# Editing a two-helix minibinder against a cupin domain protein

## The starting design and how it sits

The target is a cupin type-2 domain-containing protein from Synechococcales. Cupins are known for a compact barrel of β-strands, and the binder lies mainly against strand residues.

Target sequence: MWKGKEVRPKKIIRLHDEIRSDFYEQSDLSPEGLDWKKPTKKINAEVPKGRLKPMEEISDGFIDEIVNFKGTKRHVIANLGIRKAGTRVGIHVHENDGITFVLKGKGEITDFVEGSERSLNKQGDYYFMPRNVPMSASNLSGSDMTLLDLFVTDISTPLITIIEPGYPGYRNPVL

The binder is a 64-residue minibinder, a short N-terminal loop followed by two helices.

Starting sequence: MKKFKRIKKFSEEEKGIVAKLRSMYKKIEKRLDELKKTEPDKKEDIERQKDMLEILKELLDRLS

A model of the two together, with the target as the first chain:
Amino acid sequence: MWKGKEVRPKKIIRLHDEIRSDFYEQSDLSPEGLDWKKPTKKINAEVPKGRLKPMEEISDGFIDEIVNFKGTKRHVIANLGIRKAGTRVGIHVHENDGITFVLKGKGEITDFVEGSERSLNKQGDYYFMPRNVPMSASNLSGSDMTLLDLFVTDISTPLITIIEPGYPGYRNPVL
Amino acid sequence: MKKFKRIKKFSEEEKGIVAKLRSMYKKIEKRLDELKKTEPDKKEDIERQKDMLEILKELLDRLS
Repeated sequence: MWKGKEVRPKKIIRLHDEIRSDFYEQSDLSPEGLDWKKPTKKINAEVPKGRLKPMEEISDGFIDEIVNFKGTKRHVIANLGIRKAGTRVGIHVHENDGITFVLKGKGEITDFVEGSERSLNKQGDYYFMPRNVPMSASNLSGSDMTLLDLFVTDISTPLITIIEPGYPGYRNPVL
Repeated sequence: MKKFKRIKKFSEEEKGIVAKLRSMYKKIEKRLDELKKTEPDKKEDIERQKDMLEILKELLDRLS
């Protein structure tokens, strides 16, 4: 899948805008048995607050490295961006585990993960983005927040699948 | 291989971000060790997070 330094970032960007719902018809459900492939506007039976708006990109592929870890190759990708005040990402699923680092800002990020208590994350905090679980994140503060999204991935999987209708990147998968 | 996949070296802004990541990882690692004691039913999630941080540490150590 990954074939070179400069080609991979462009492909990741394109996959970022696409939904691959039928991918999950062929894979395991989340550990909690959730059917994340269904379109939804709720997490834990609640509509997350915040205006739907993608994070502003500062640096896609800020980290983009292949490492050997415990005998297995891993692709490590980190994307740097700004979650504007009052906004949230659409409900989505990551096919690989991720961690978001809250690098800068005077407010907090409210993290929504299906099956988990929401968390509030200030500058210097982090939150876990478990794979195959619907999630969202809101900046309900008055301050823009700079975030780094870190993923440790298999080479062939997309970073994000949007499952909320009306959010950029929500569309039928193209295989 | 040893550098970020960019044409040029880290900008001053990017160097600052790497420094922040180095500072944060130590605090996060300690926090995960504490959570492992107080939230044993989340042990697998915590171990996955620790693995991700160890990978990040290895990368940061290789970047000069």

Helix 1 of the binder places E14, I17 and V18 on the target's F62, L21, M24 and I28 on its F101, and R31 in a salt bridge with its D125. Helix 2 sets M52, I55, L56 and L59 against a largely nonpolar strand surface. Around them, R48 pairs with the target's D97 and D51 with its K70, while Q49 hydrogen-bonds to its Y126.

Both the complexes and the verdicts on binding are computed from models, not measured in the laboratory. Each mutant is compared with the reference, the best design so far, and replaces it only if predicted to bind better.

## K5H/Q49Y/L59H

Three binder positions change. K5, in the loop, only grazes the target's D64; Q49 hydrogen-bonds to target Y126 and rests on F128; L59 covers target E65, V67 and V76. With K5H/Q49Y/L59H installed, the binder is predicted to prove far inferior, and the reference stands. Y49 now hydrogen-bonds to target D97, H59 reaches only I63 and E65, and the pose shifts. Placing a more polar ring where leucine covered two valines may contribute, though the three edits are not separated.

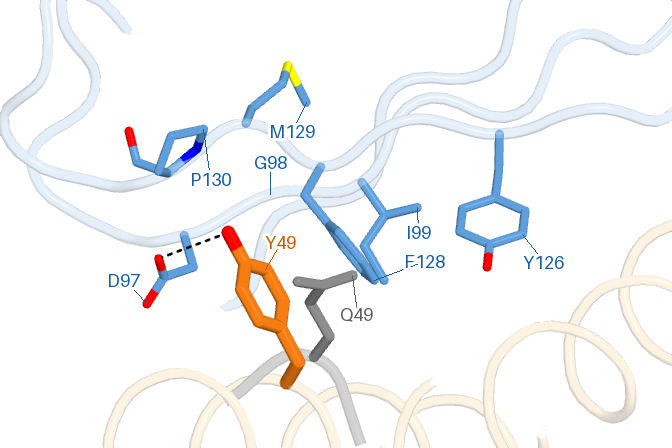
Close-up of Q49Y with the old side chain in gray, the new one in orange and target residues, including D97, I99, Y126 and F128, in blue. These views use one predicted model apiece and draw its polar contacts as dashes; the text goes by what most predictions agree on, which may be fewer bonds.

## M52I

M52, on helix 2, lies against the target's D97, G98, I99 and V152. With M52I, binding is predicted to improve, and I52 is carried forward into the reference. The new side chain meets the same four target residues, while R31 of the binder loses its contact with target Y126. Both side chains are nonpolar, so the site keeps its character; the contacts do not explain the gain.

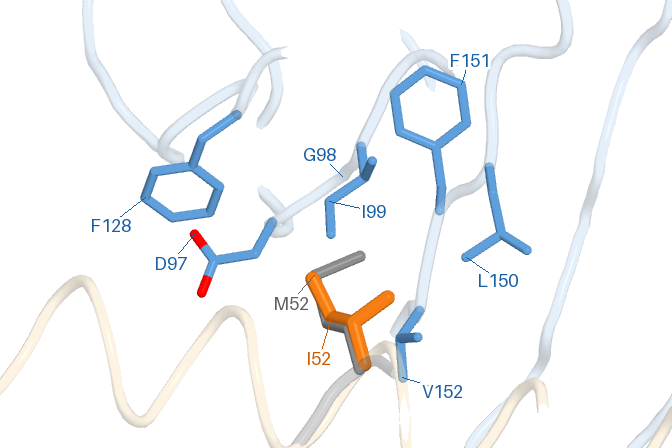
Close-up of M52I beside target residues D97, G98, I99 and V152.

## F4L

F4 sits in the N-terminal loop, where its ring rests on the target's I66. The F4L variant's affinity for the target is estimated to be close to that of the reference, which is retained. L4 makes no lasting contact with the target. The smaller side chain probably falls short of I66, and that single contact seems to carry little weight.

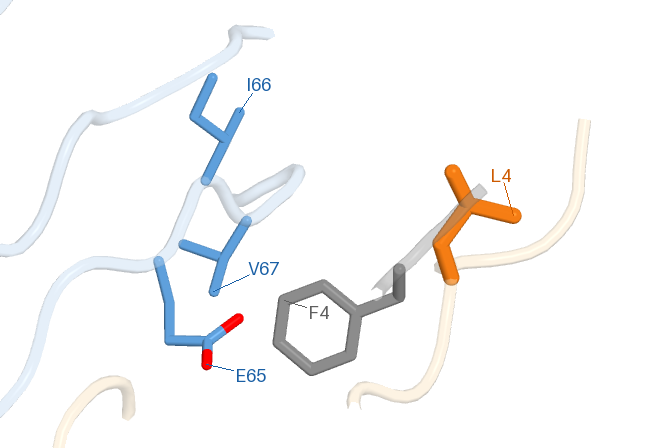
Close-up of F4L near target residues E65, I66 and V67.

## I28A/Q49P/L59V

In the reference, I28 of helix 1 touches the target's F101 and Y126, Q49 touches I99 and F128, and L59 covers E65, V67 and V76. With I28A/Q49P/L59V installed, the binder is predicted to prove about equivalent, so none of the edits is kept. A28 holds only target Y126, P49 only F128, and V59 only E65 and V76. Elsewhere, M24, L32 and I52 of the binder gain target contacts, which may offset what the smaller side chains give up.

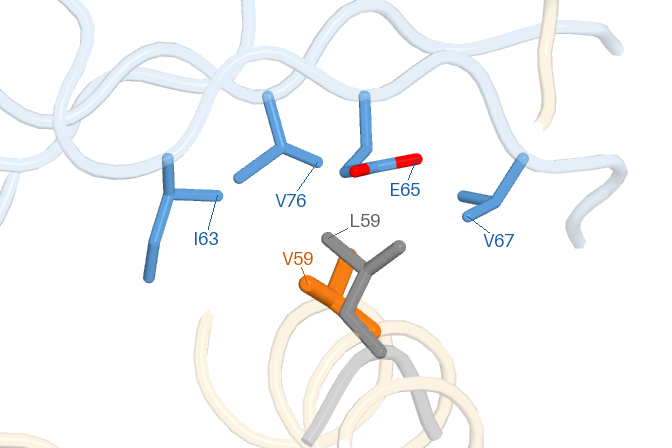
Close-up of L59V with target residues I63, E65, V67 and V76.

## L53N/E54L

These neighbors lie on helix 2: L53 contacts the target's I99 and F101, and E54 lies along F69. With L53N/E54L, binding is predicted to hold about steady, and the reference is unchanged. N53 loses its target contacts, as a polar side chain might beside isoleucine and phenylalanine, whereas L54 stays on F69. The pose also shifts, and binder K27 gains a hydrogen bond to the backbone of target G124, a possible compensation.

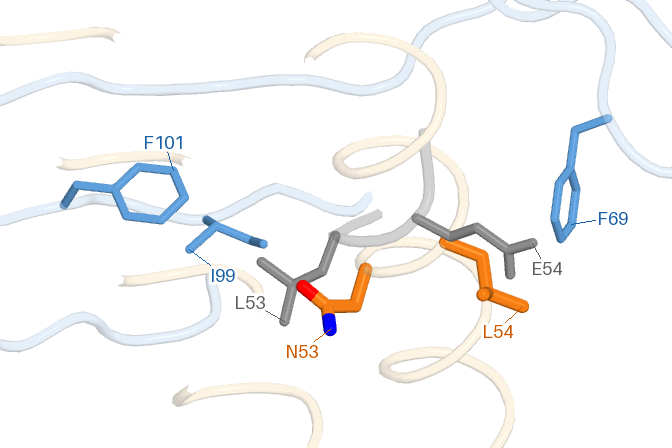
Close-up of L53N and E54L with target residues F69, I99 and F101.

## M1A/K20E/L56E

M1 has no steady target contact. K20 hydrogen-bonds to the backbone of the target's L103, and L56 lies against F101 and L150. The M1A/K20E/L56E variant's affinity is estimated to be close to that of the reference, which stays in place. E20 keeps its contact with target L103 but not the hydrogen bond, and E56 still touches both of its residues. Binder K27 now forms a salt bridge with target D125, which may balance the loss.

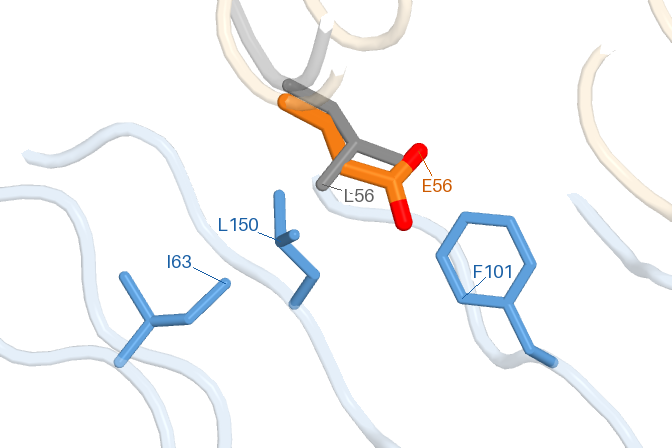
Close-up of L56E with target residues I63, F101 and L150.

## S11N

S11, in the loop before helix 1, has no steady contact with the target. With S11N installed, the binder is predicted to prove about equivalent, and the edit is not carried forward. N11 makes no steady contact either. One small polar residue replaces another away from the interface, so little change would be expected.

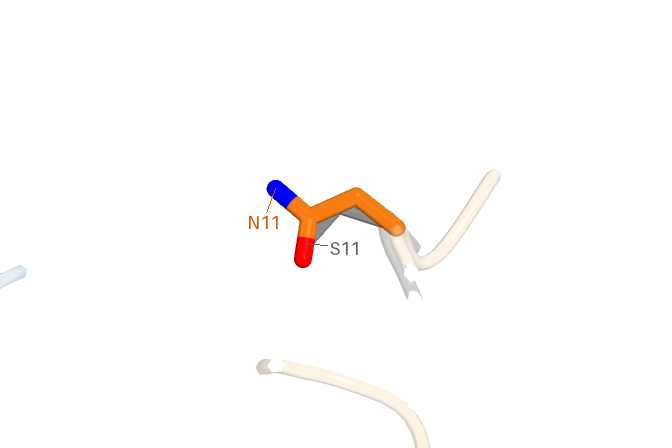
Close-up of S11N, with no target residue close enough to be drawn.

## I7V/L56Q

I7 of the loop touches nothing on the target steadily, while L56 rests on the target's F101 and L150. With I7V/L56Q, binding is predicted to weaken, and the reference remains. V7 is still without contacts and Q56 keeps both of its own. Binder E54 loses target F69, while R31 gains Y126 and R48 gains R131. Polarity at position 56 is not a sufficient explanation, since glutamate there belonged to a mutant of about equal predicted affinity; the contacts leave the result open.

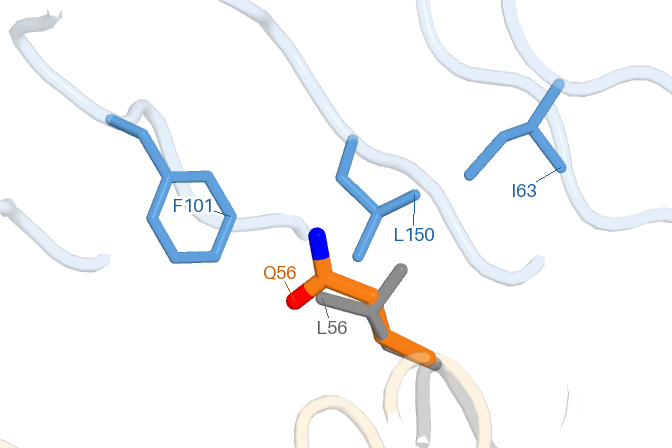
Close-up of L56Q with target residues I63, F101 and L150.

## D51F

D51, on helix 2, forms a salt bridge with the target's K70 and also touches F69. The D51F variant's affinity is estimated to be lower than that of the reference, so D51 is retained. F51 turns up against target D97 and F128 instead, the pose shifts, and binder I17 and V18 both leave target F62. Binder E54 takes over the salt bridge with K70. The likely cost is the exchange of a well-matched negative charge for a bulky, uncharged ring.

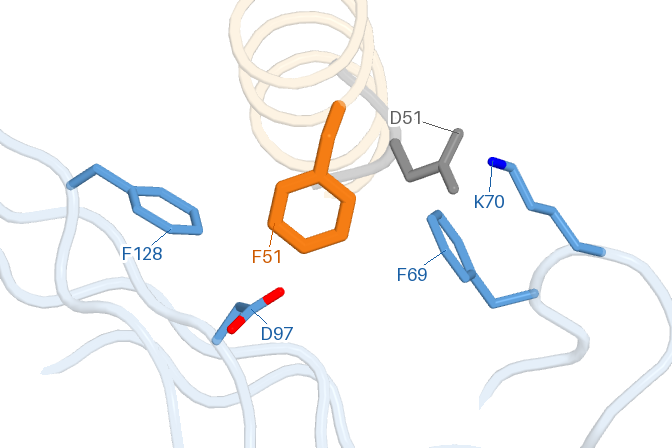
Close-up of D51F with target residues F69, K70, D97 and F128.

## F4L/D51F/L59V

This mutant combines three edits already seen in other settings. In the reference, F4 touches the target's I66, D51 pairs with K70, and L59 covers E65, V67 and V76. With F4L/D51F/L59V installed, the binder is predicted to prove far inferior, and nothing is carried forward. L4 moves to target F62, F51 again lies on D97 and F128, and V59 meets I63 and L150 in a shifted pose. The loss of charge at position 51 probably contributes, but the larger drop cannot be assigned to one edit.

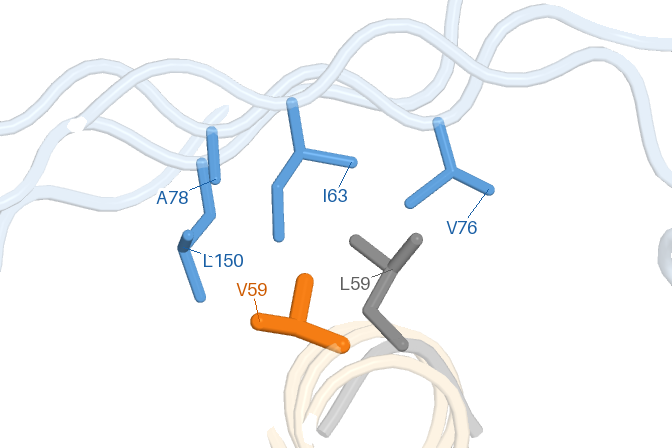
Close-up of L59V, the old binder laid onto the new pose, with target residues I63, V76, A78 and L150.

## I55M

I55 of helix 2 sits on the target's F69 and V152. With I55M, binding is predicted to weaken, and I55 stays in the reference. M55 touches more of the target (I99, L150, F151 and V152) but leaves F69, and the pose shifts so that binder I17 and V18 lose target F62. Methionine is also nonpolar, so its different shape, rather than its polarity, may be what disturbs the fit.

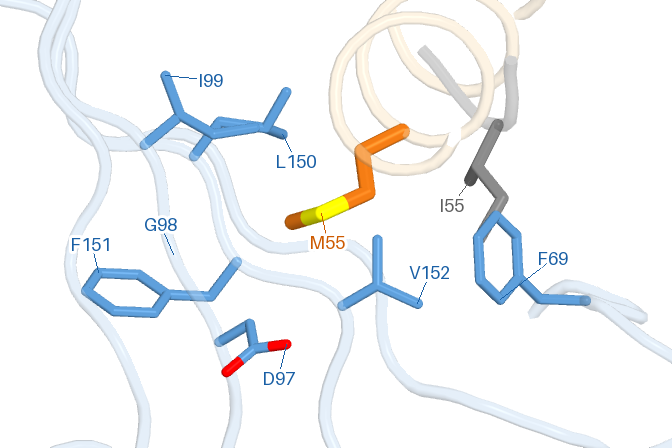
Close-up of I55M with target residues F69, I99, L150, F151 and V152.

## E14R/I55L/L60I

E14 of helix 1 rests on the target's F62, I55 on F69 and V152, and L60 has no steady target contact. The E14R/I55L/L60I variant's affinity is estimated to be far lower than that of the reference, which is kept. The model settles on no trustworthy placement, so no new contacts can be read. E14R reverses a charge, but the cause cannot be narrowed to any one edit.

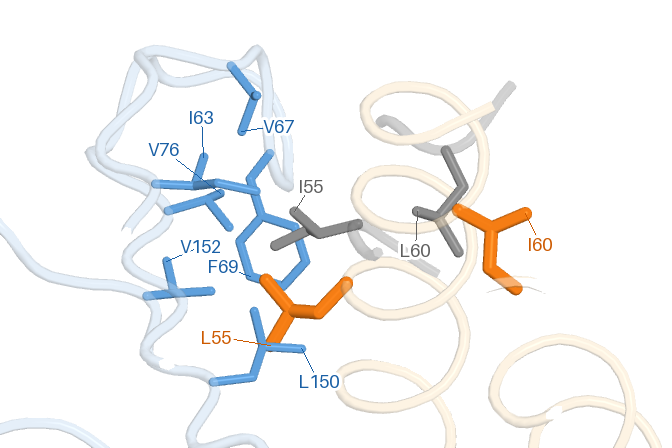
Close-up of I55L and L60I with target residues including F69, V76, L150 and V152.

## Y25V/Q49M

Y25 of helix 1 has no steady target contact; Q49 of helix 2 lies against the target's I99 and F128. With Y25V/Q49M installed, the binder is predicted to prove superior, and both edits enter the reference. M49 keeps I99 and F128 and adds target Y126, while V25 just grazes F101. Binder I17 loses target L80. A nonpolar methionine probably suits these largely nonpolar neighbors better than glutamine, though the contribution of Y25V is not isolated.

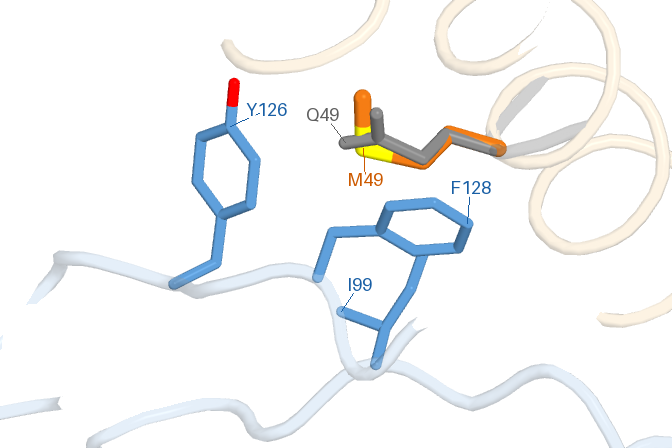
Close-up of Q49M with target residues I99, Y126 and F128.

## K8R

K8, in the loop, makes only light contact with the target's F62. With K8R, binding is predicted to hold about steady, and the reference keeps K8. R8 brushes target S59 as well as F62 but anchors to neither. The positive charge is preserved, consistent with so small a change.

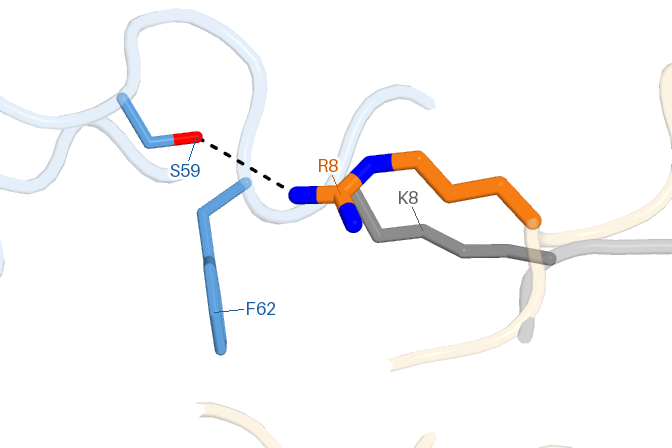
Close-up of K8R with target residues S59 and F62.

## K8R/F10Y/L59V

K8R returns with two companions. K8 and F10 both meet the target's F62, K8 only lightly, and L59 covers E65, V67 and V76. The K8R/F10Y/L59V variant's affinity is estimated to be higher than that of the reference, and all three edits are carried forward. R8 now hydrogen-bonds to target S59 and to the backbone of F62, Y10 also hydrogen-bonds to that backbone, and V59 keeps all three of L59's contacts. The added polar contacts in the loop may account for the gain; K8R alone did not produce them, and the other two edits are not separated.

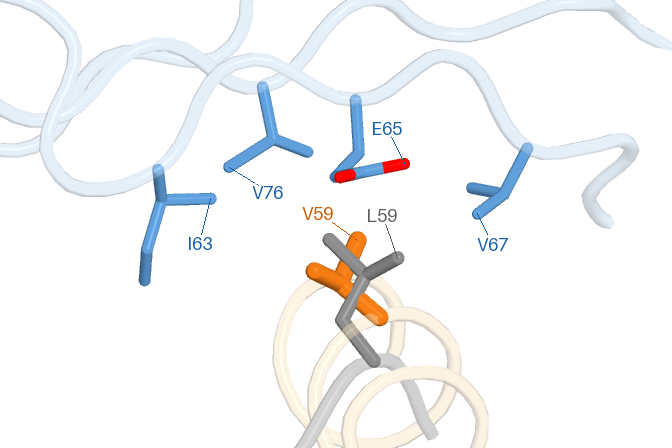
Close-up of L59V with target residues I63, E65, V67 and V76.

## K20A/I55F/V59I

K20 hydrogen-bonds to the backbone of the target's L103, I55 touches F69, R74 and V152, and V59 covers E65, V67 and V76. With K20A/I55F/V59I installed, the binder is predicted to prove far inferior, and the reference is unchanged. Again the model gives no dependable placement, so there are no contacts to interpret. Added bulk at position 55 may be hard to accommodate, but the edits are not resolved.

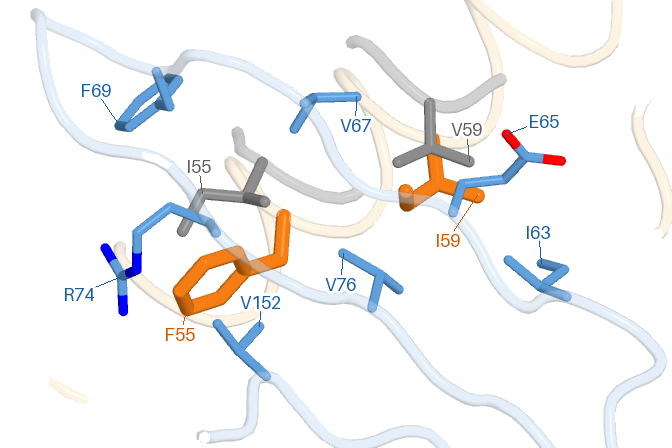
Close-up of I55F and V59I, the variant laid onto the earlier design's pose, with target residues including E65, V67, F69, R74 and V152.

## L53W/I55W

L53 touches the target's I99 and F101; I55 touches F69, R74 and V152. With L53W/I55W, binding is predicted to weaken greatly, and neither tryptophan is kept. W53 adds target Y126, and W55 spreads over V67, F69, T72, R74, V76 and V152. Meanwhile, binder K5 loses target D64, M24 loses G124 and I28 loses F101. Two large rings may crowd the helix away from its better fit, despite their own wider contacts.

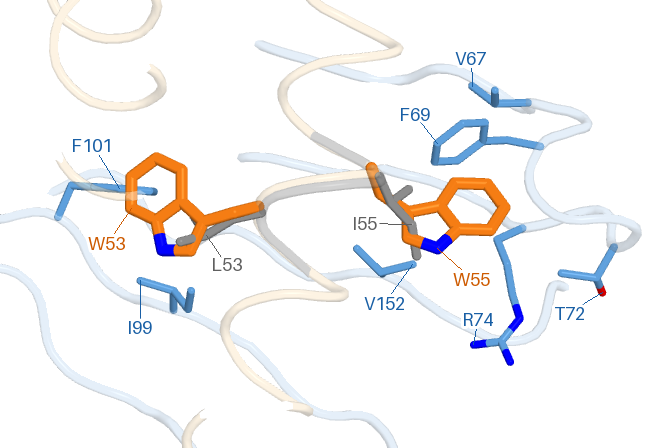
Close-up of I55W and L53W with target residues including F69, R74, I99, F101 and V152.

## The final design

The last reference carries K8R, F10Y, Y25V, Q49M, M52I and L59V, and is predicted to bind far better than the starting design.

Final sequence: MKKFKRIRKYSEEEKGIVAKLRSMVKKIEKRLDELKKTEPDKKEDIERMKDILEILKEVLDRLS

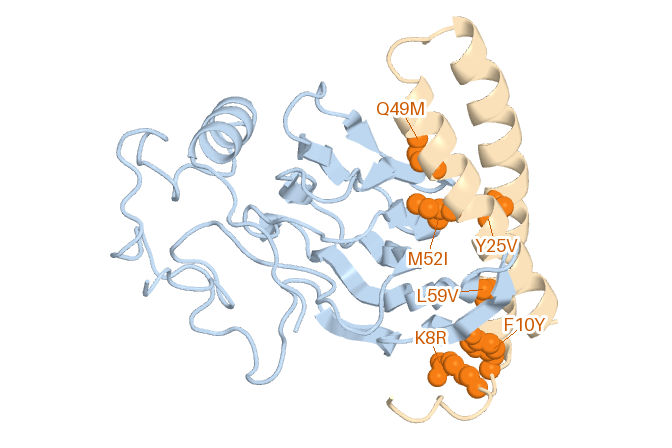
The whole final complex, target in pale blue and binder in pale orange, with the side chains that differ from the start as orange spheres.

## What this target wants from a binder

The predictions favor a nonpolar ridge along helix 2, held in place by charges at its edges. Position 52 favors isoleucine against the target's G98, I99 and V152. Position 49 appears to favor methionine beside I99, Y126 and F128, although it was tested only alongside Y25V. Position 55 is the most exacting: isoleucine is best kept, since methionine alone is predicted to weaken binding, and leucine, phenylalanine and tryptophan appear only in mutants predicted to be far worse.

At position 59, a compact aliphatic residue facing E65, V67 and V76 looks suitable. Valine belongs to the final design but also to one much poorer combination, so its value depends on context; histidine and isoleucine were tried only in poor combinations. Position 56 remains unsettled, because its polar replacements gave differing predictions in mixed company.

Charge should match the target's own. An acid at position 51 is favored near K70, and phenylalanine there is best avoided. In the final model, E54 also pairs with K70, R48 with D97, R62 with E65 and K5 with D64. In the loop, arginine at position 8 and tyrosine at position 10 are favored together with V59, where they can hydrogen-bond around S59 and F62; arginine alone brings no clear predicted gain. Above all, the predictions caution against judging an edit by the number of contacts it makes: the broad tryptophans touch more of the target, yet their mutant is predicted to bind far less well.